# Substitutions in a minibinder designed against a GNAT family N-acetyltransferase

The target was a GNAT family N-acetyltransferase from Bacteroidota.

Target sequence: MNFRIAQEEDLTTLNTISVAAKAYWGYPEAWMQHWHDELTLTTENLINEHVLVLEVDDTIIGFSSLIENNDNYEILHLWLLPTHIGKGFGGKLLEATIEHCVNSNKEIIVEADPHAEAFYQHHGFTTFDKVESFPKGRFLPLMRRKKTAKP

Starting binder sequence: SEKLVKILYEIAKIALENGISRSYFTPIFATAYNNSKSPEERKMIFKAAQKFTELWMELAKERKQ

The two are predicted to dock like this:
């Protein structure tokens, strides 16, 4: 199992993984089309964000993206190939992201997919608000943790 | 190149010593990437940005001790 910084050549693979991971929960095609740009990393995103790749046996199985804002860090992505969901790799990717990319005591926030709220809670995040998403009337848990709150 | 890596290392070190965030530098790399004149130049700028991030993470880890 290996963690590394994303390279430009990874983009096609990462963008396939993000779509596959999001679609794993059975969302309608129209919703997936709405999220297309949000799920698509660009080279500019790779430069501006901390994009960490998880490899197993030279195969990319997942990635994360994290950005530092003035007042916090924000997890923008945390995706696994569907074949690797529910096997503990998500927790390893999350902790590696925090360990490698967070270098202060600022809070780490995430707008979590509702299917992922329990996962983040297990890893020391607490829901403190909600944000409206797509479609209208759908809300995401807004969750936070500090680096030192490792469960 | 070895010279570029050394320069990036020193910039990251000074920035960390003075409490400057990596996010101060990432727009500089992104602007340079977007304004580059050739695919070769863009690739060089991207590689420099990623190397800077690697050096930053290493130096930040060392300073937490």

All structures and changes in binding described here were computed, and none was measured.

## 1. S21T/Y33Q/F46T

The first mutant altered three residues of the starting design, the initial baseline. Binder Ser21 had hydrogen-bonded to target Glu68, while binder Tyr33 and Phe46 shared a patch around target Glu8, Thr43 and Ile47. Given S21T/Y33Q/F46T, the mutant was expected to fall short of the baseline in binding and was set aside. It could not be placed reliably on the target. Losing both rings may have uncovered the hydrophobic target Ile47, although no substitution was isolated.

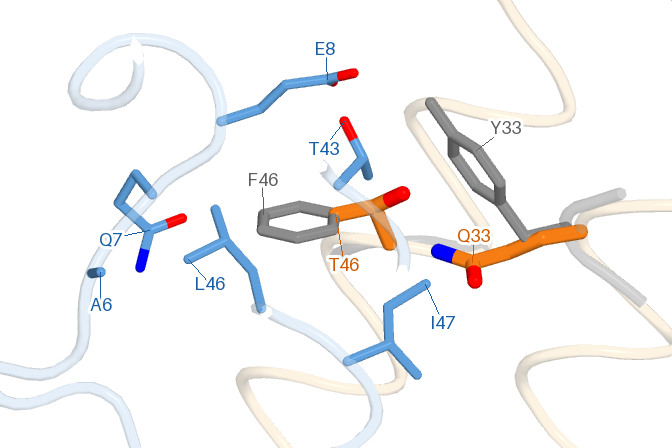
F46T and Y33Q laid onto the earlier pose near target Glu8, Thr43 and Ile47, with old side chains gray, new ones orange and target residues blue. Only one of the repeated predictions is pictured each time, with dashes for its possible hydrogen bonds; the text follows the consensus of the predictions, so the two can differ.

## 2. Q50I

Gln50, in the binder's third helix, had hydrogen-bonded to the backbone of target Ala6. In the predictions, Q50I seemed favorable to binding, and the mutant became the baseline. Binder Ile50 rested against target Ile5, and binder Arg22 gained a hydrogen bond to the backbone of target Asn48. Burying two aliphatic side chains together probably repaid the loss of a polar bond that had to compete with water.

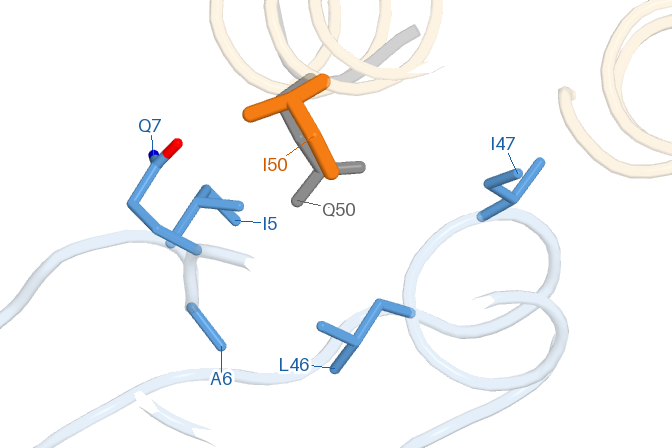
Q50I beside target Ile5, Ala6 and Leu46.

## 3. S21D/Y33F

Binder Ser21, in a loop, and Tyr33, in the second helix, had hydrogen-bonded to target Glu68 and Glu8, respectively. S21D/Y33F was predicted to make a far looser binder than the baseline and was discarded. No dependable structure of the complex emerged. Aspartate may have been repelled by target Glu68, and phenylalanine lacked the tyrosine hydroxyl, but the two effects could not be separated.

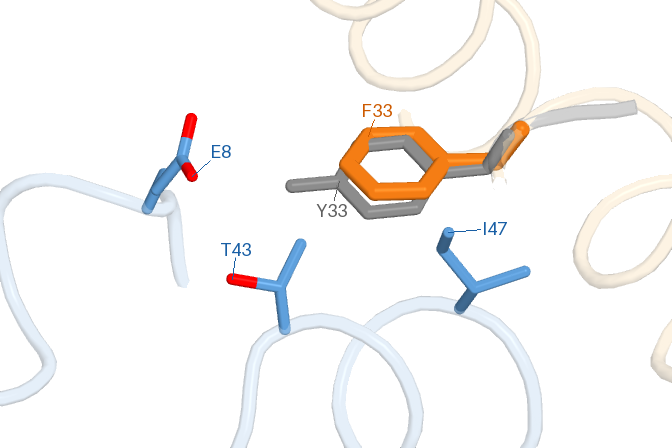
Y33F laid onto the earlier pose near target Glu8, Thr43 and Ile47.

## 4. F29N/F46Y

Binder Phe29 had only grazed target Ile47, whereas binder Phe46 lay against target Gln7, Glu8, Thr43, Leu46 and Ile47. With F29N/F46Y engineered into the binder, the target was expected to find it a much looser partner, and the baseline was kept. The binding mode was uncertain. The added hydroxyl may have been costly to bury, or asparagine may have disturbed packing between the binder's own helices.

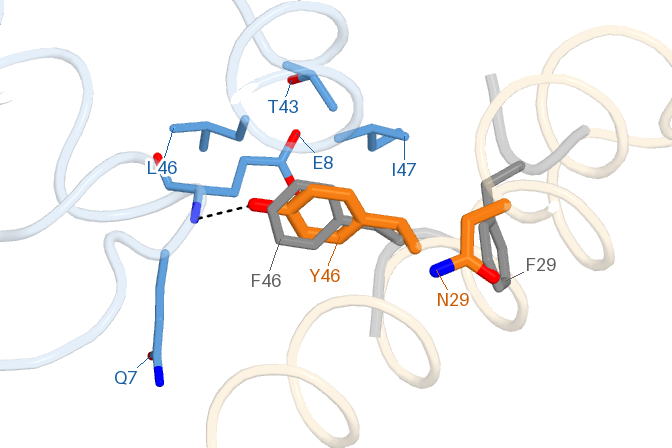
F46Y and F29N with target Glu8, Thr43, Leu46 and Ile47.

## 5. T53R

Thr53, in the binder's third helix, had contacted target Ile5. The T53R substitution severely compromised predicted affinity and was not retained. The mutant had no well-defined position on the target. In this baseline, a long, positively charged side chain may have been hard to accommodate among the neighboring residues.

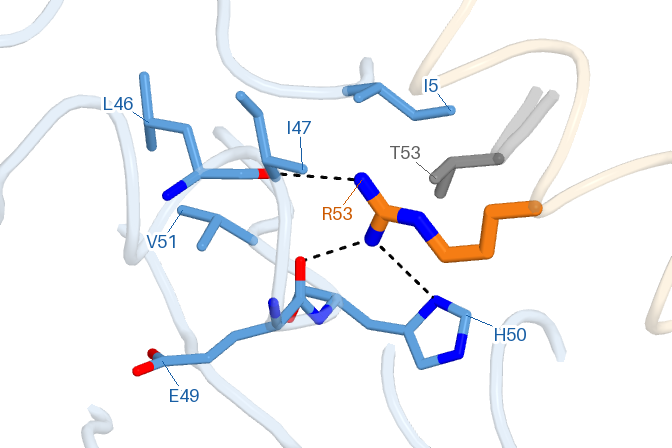
T53R near target Ile5, Glu49 and His50.

## 6. R22L/S23D/E54D

Binder Arg22 had hydrogen-bonded to target His50 and the backbone of target Asn48 and Glu49. Binder Ser23 had bonded to the backbone of target Glu68, and binder Glu54 had leaned on target Ile5. Given R22L/S23D/E54D, the mutant was expected to bind far less well than the baseline and was dropped. Its contacts could not be assigned. Plausible causes included leucine's inability to form side-chain hydrogen bonds, a new negative charge near target Glu68, and the shorter reach of binder Asp54.

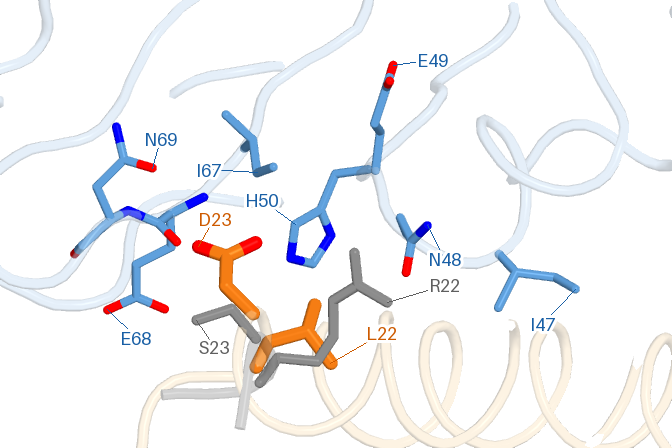
R22L and S23D laid onto the earlier pose near target Asn48, His50 and Glu68.

## 7. A60G

Ala60, late in the binder's third helix, had made marginal contact with target Asn103. Placed in the baseline, A60G appeared favorable to modelled binding and was carried forward. Glycine remained at the same fringe of the interface, while binder Ile50 gained contact with target Leu46. Glycine usually destabilizes helices, and the local contacts did not explain the gain, although a small adjustment of the helix was possible.

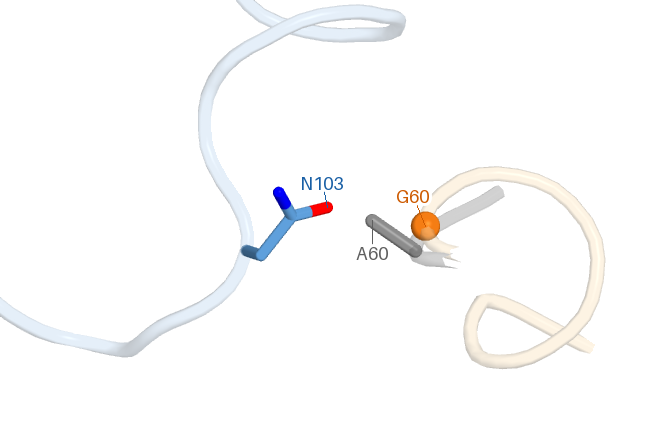
A60G beside target Asn103.

## 8. S21G/R22A/Y33F

Binder Ser21 had bonded to target Glu68, binder Arg22 to the target segment from Asn48 to His50, and binder Tyr33 had covered target Thr43 and Ile47. By prediction, S21G/R22A/Y33F made the binder much looser than the baseline, which stayed in place. No trustworthy arrangement of the two chains was obtained. All three substitutions removed hydrogen-bonding groups without adding nonpolar bulk, which probably left this side of the binder poorly anchored.

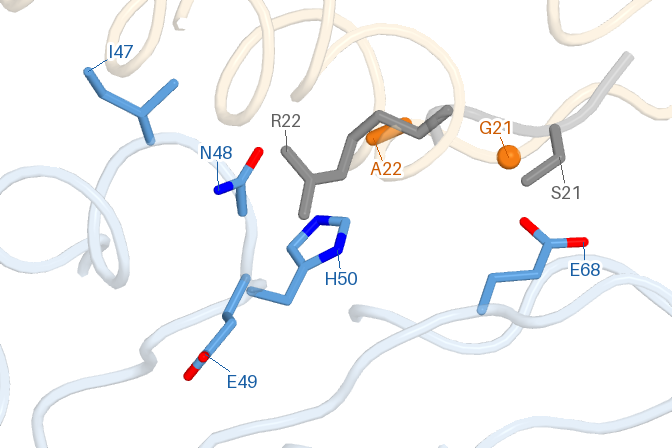
R22A and S21G laid onto the earlier pose near target Asn48, His50 and Glu68.

## 9. K3E/R22I/S38D

Binder Lys3 and Ser38 had no persistent target contacts, whereas binder Arg22 had bonded to target Asn48, Glu49 and His50. With K3E/R22I/S38D built in, the binder was predicted to be a looser partner than the baseline, and the mutant was rejected. Binder Ile22 still lay against target His50 but formed none of arginine's bonds. Contacts from binder Ile50, Thr53 and Glu54 also lapsed, despite gains at binder Tyr33 and Met57. Leaving that target segment without its bonding partner was a likely cost, though the added negative charges could have contributed.

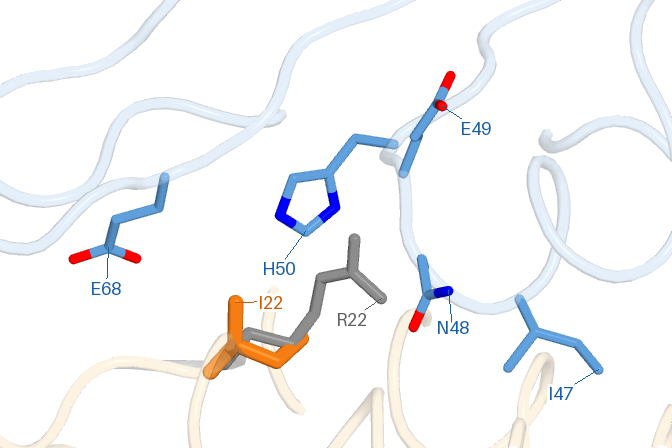
R22I with target Asn48, Glu49 and His50.

## 10. T53R

In the baseline that now carried Gly60, binder Thr53 had touched both Ile5 and His50 of the target. T53R sharply reduced computed affinity and was again discarded, with no reliable bound structure. Because binder Arg22 already engaged target His50, a second arginine may have brought crowding and charge repulsion to the same site.

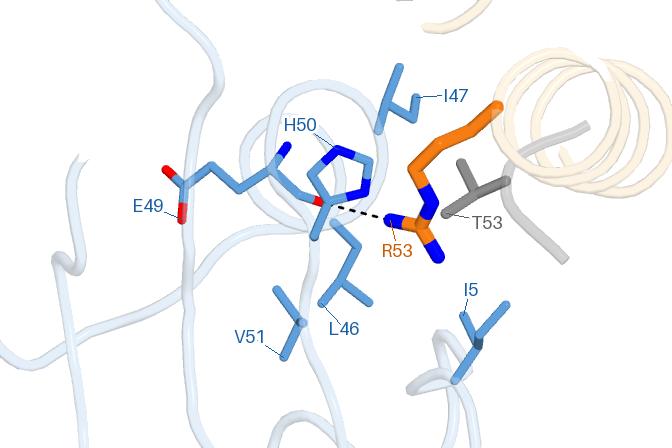
T53R among target Ile5, Ile47, Glu49 and His50.

## 11. S21F/R22K/K64I

Binder Ser21 and Arg22 had held target Glu68 and the Asn48 to His50 segment, respectively. Binder Lys64 had bonded to the backbone of target Glu99 and Val102, close to the like charge of target Lys147. Given S21F/R22K/K64I, the mutant was expected to trail the baseline in binding and was not adopted. Binder Phe21 lay along target Glu68, Asn69 and Asn70, binder Lys22 against target His50, and binder Ile64 against target Asn103. All three positions lost their hydrogen bonds, which the new packing and relief of repulsion apparently did not offset.

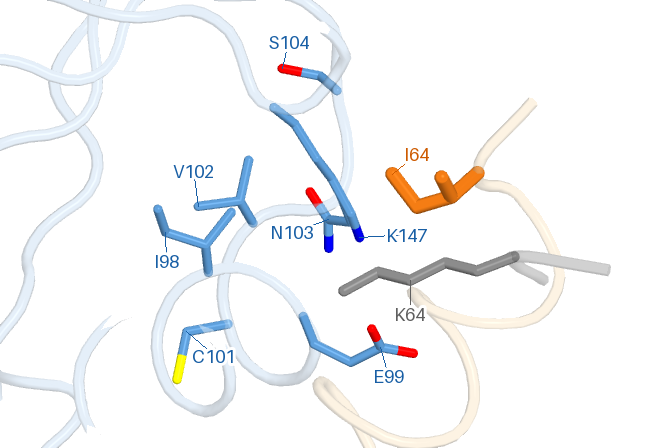
K64I near target Glu99, Val102, Asn103 and Lys147.

## 12. R22Y

Arg22, at the start of the binder's second helix, had engaged target His50 and the two preceding backbone positions. Introduced alone, R22Y seemed strongly unfavorable to predicted binding, so the baseline stood. The mutant's placement was unresolved. A rigid ring with one hydroxyl probably could not reproduce the bonds of a flexible side chain ending in a guanidinium group.

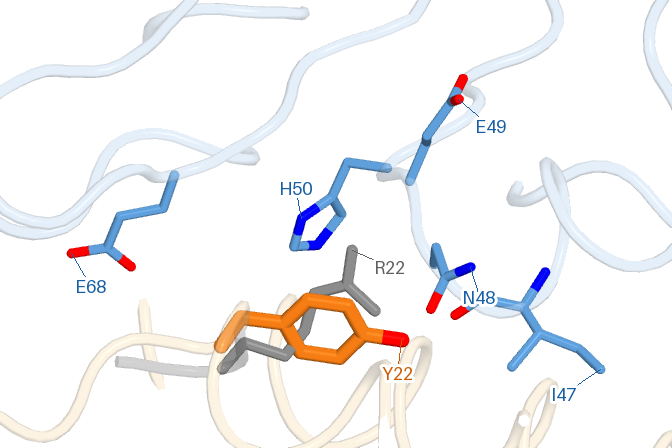
R22Y laid onto the earlier pose near target Asn48, Glu49 and His50.

## 13. A30L/K61Q

Binder Ala30 had scarcely reached target Glu44, Ile47 and Asn48, and binder Lys61 had rested on target His100. A30L/K61Q was predicted to make a tighter binder, and the mutant became the baseline. Binder Leu30 settled against all three residues on the target helix, while binder Gln61 added a hydrogen bond to target His100. Binder Thr26 gained a bond to target Asn48, and the bond from binder Ser23 to target Glu68 gave way to one from the backbone of binder Arg22. Better filling of space, the new bonds, or both could have accounted for the gain.

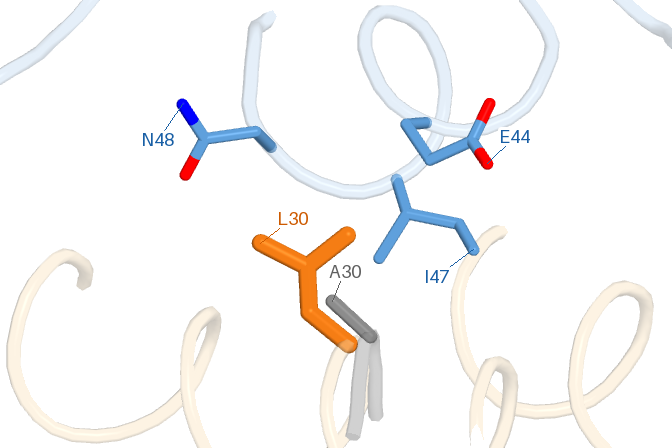
A30L facing target Glu44, Ile47 and Asn48.

## 14. R22I/P27G/T53R

Binder Arg22 had bonded to the backbone of target Ile47 and Asn48 and touched target His50. Binder Thr53 had contacted target Ile5 and His50, while binder Pro27 had no lasting target contact. With R22I/P27G/T53R engineered in, the target was expected to find the binder a tighter partner, and all three substitutions entered the baseline.

Binder Arg53 hydrogen-bonded to target His50 and the backbone of target Ile47 and Glu49, while keeping contact with target Ile5. Binder Ile22 lay against target His50, and binder Ser23 regained its bond to target Glu68. Arginine at position 53 thus appeared to take over the role vacated at position 22, which would explain its poor predictions alongside Arg22. Contributions from P27G or the recently added A30L/K61Q could not be excluded.

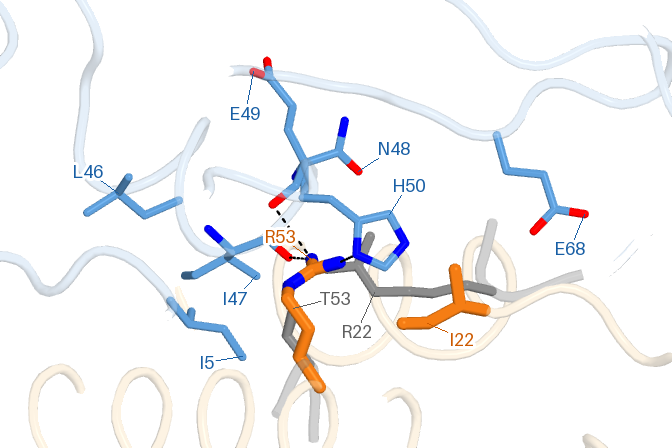
T53R and R22I around target Ile5, Ile47, Glu49 and His50.

## 15. L30F

Binder Leu30 had been in contact with target Glu44 and Asn48. The L30F substitution compromised predicted affinity, and leucine was kept. Phenylalanine reached the same residues, but contacts shifted elsewhere: binder Ile50 moved from target Ile5 to Leu46, and binder Ser23 lost its bond to target Glu68. The larger ring may have displaced the binder without finding a new partner of its own.

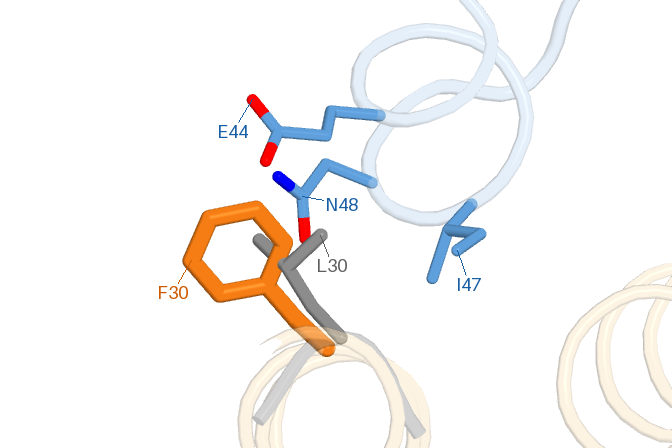
L30F beside target Glu44, Ile47 and Asn48.

## 16. S21D

The binder's loop residue Ser21 had hydrogen-bonded to target Glu68. Given S21D alone, the mutant was expected to fall short of the baseline in binding and was set aside. Binder Asp21 formed a salt bridge with target Lys106 but sat against the like charge of target Glu68, and binder Ser23 lost its bond to that residue's backbone. Repulsion and the lost hydrogen bonds probably outweighed the new ion pair.

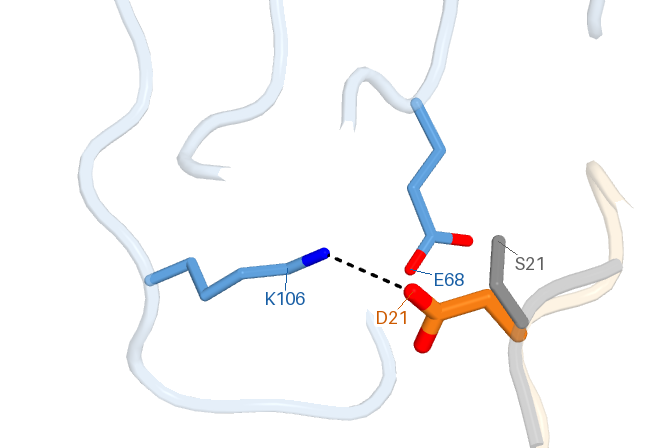
S21D with target Glu68 and Lys106.

## 17. F46Q

Phe46, in the binder's third helix, had nestled among target Glu8, Thr43, Leu46 and Ile47. Placed in the baseline, F46Q seemed unfavorable to computed binding and was not carried forward. Glutamine hydrogen-bonded to target Glu8, which also gained a salt bridge with binder Lys43, but it no longer reached target Leu46. The polar gains were apparently a poor exchange for an aromatic ring on this partly hydrophobic patch.

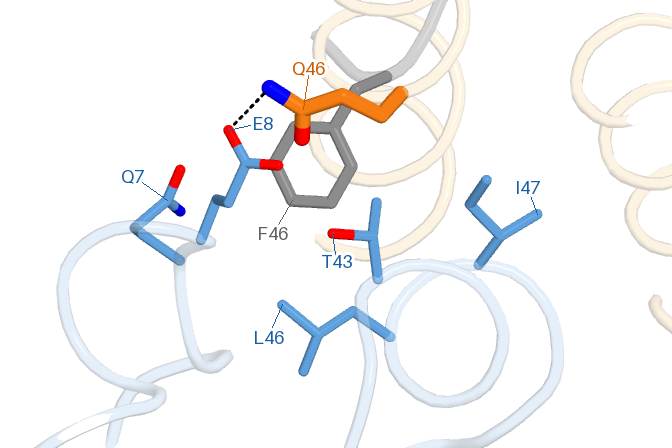
F46Q among target Glu8, Thr43, Leu46 and Ile47.

## 18. R53N

Binder Arg53 had bonded to target Ile47, Glu49 and His50 and lain against target Ile5. R53N was predicted to make a far looser binder than the baseline, so arginine stayed. Asparagine only skimmed the site and kept none of those hydrogen bonds. Polarity alone therefore seemed insufficient, and the side chain probably needed arginine's length to reach the target backbone.

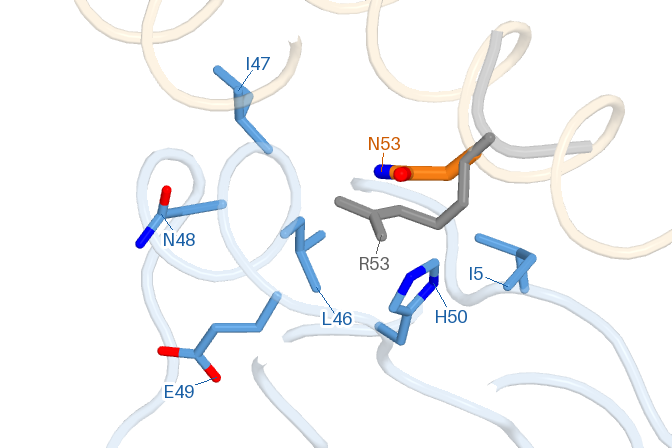
R53N near target Ile5, Ile47, Glu49 and His50.

## 19. T26F/F46V

Binder Thr26 had rested on target Asn48, and binder Phe46 on the patch containing target Leu46 and Ile47. With T26F/F46V introduced, the target was expected to find the binder a much looser partner, and the baseline was retained. Binder Phe26 merely brushed target Ile47, binder Val46 missed target Leu46, and both binder Ser21 and Ser23 lost their bonds to target Glu68. Adding bulk to one helix while removing it from another may have tilted the binder, but neither substitution was tested alone.

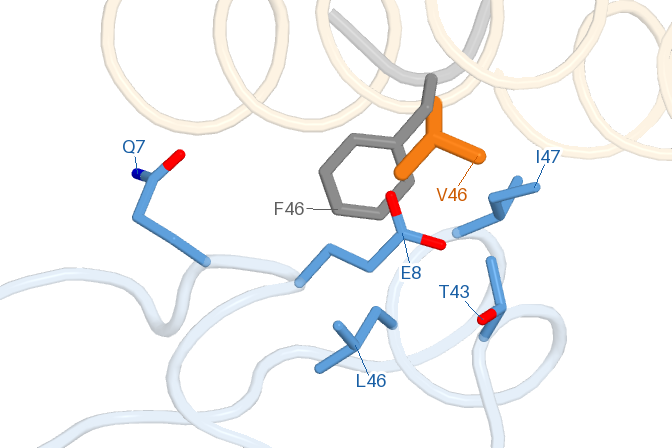
F46V with target Glu8, Thr43, Leu46 and Ile47.

## The final design and the preferences of the target

The best design was mutant 14, which carried R22I/P27G/A30L/Q50I/T53R/A60G/K61Q and was predicted to bind far better than the starting design.

Final binder sequence: SEKLVKILYEIAKIALENGISISYFTGIFLTAYNNSKSPEERKMIFKAAIKFRELWMELGQERKQ

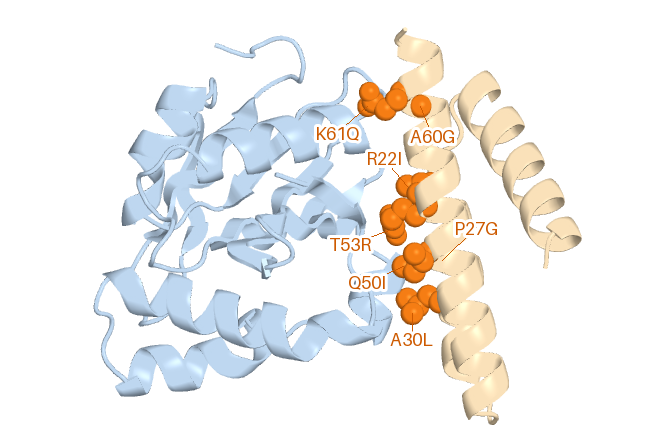
The final complex, with the target pale blue, the binder pale orange and the side chains that differ from the start as orange spheres.

The predictions favored nonpolar cover over target Ile5, Leu46 and Ile47, supplied by binder Tyr33, Phe46, Ala49, Ile50 and Met57. Phenylalanine was preferred at binder position 46, and isoleucine over glutamine at 50. At binder position 30, leucine appeared to be a suitable size for the surface at target Glu44 and Asn48.

They also favored a single arginine bonding to target His50 and the backbone just before it. The best arrangement supplied it from binder position 53, with isoleucine at 22. Polar side chains held the edges, with binder Ser21 and Ser23 bonding to target Glu68, and binder Gln61 and Lys64 to the target stretch from Glu99 to Asn103. The glycines at binder positions 27 and 60 had no clear role in the contacts.

The predictions argued against arginine at both binder positions 22 and 53, or at neither, and against acidic residues facing target Glu68. Every mutant that replaced binder Ser21, Tyr33 or Phe46 was also predicted to bind less well, although Tyr33 was never changed alone.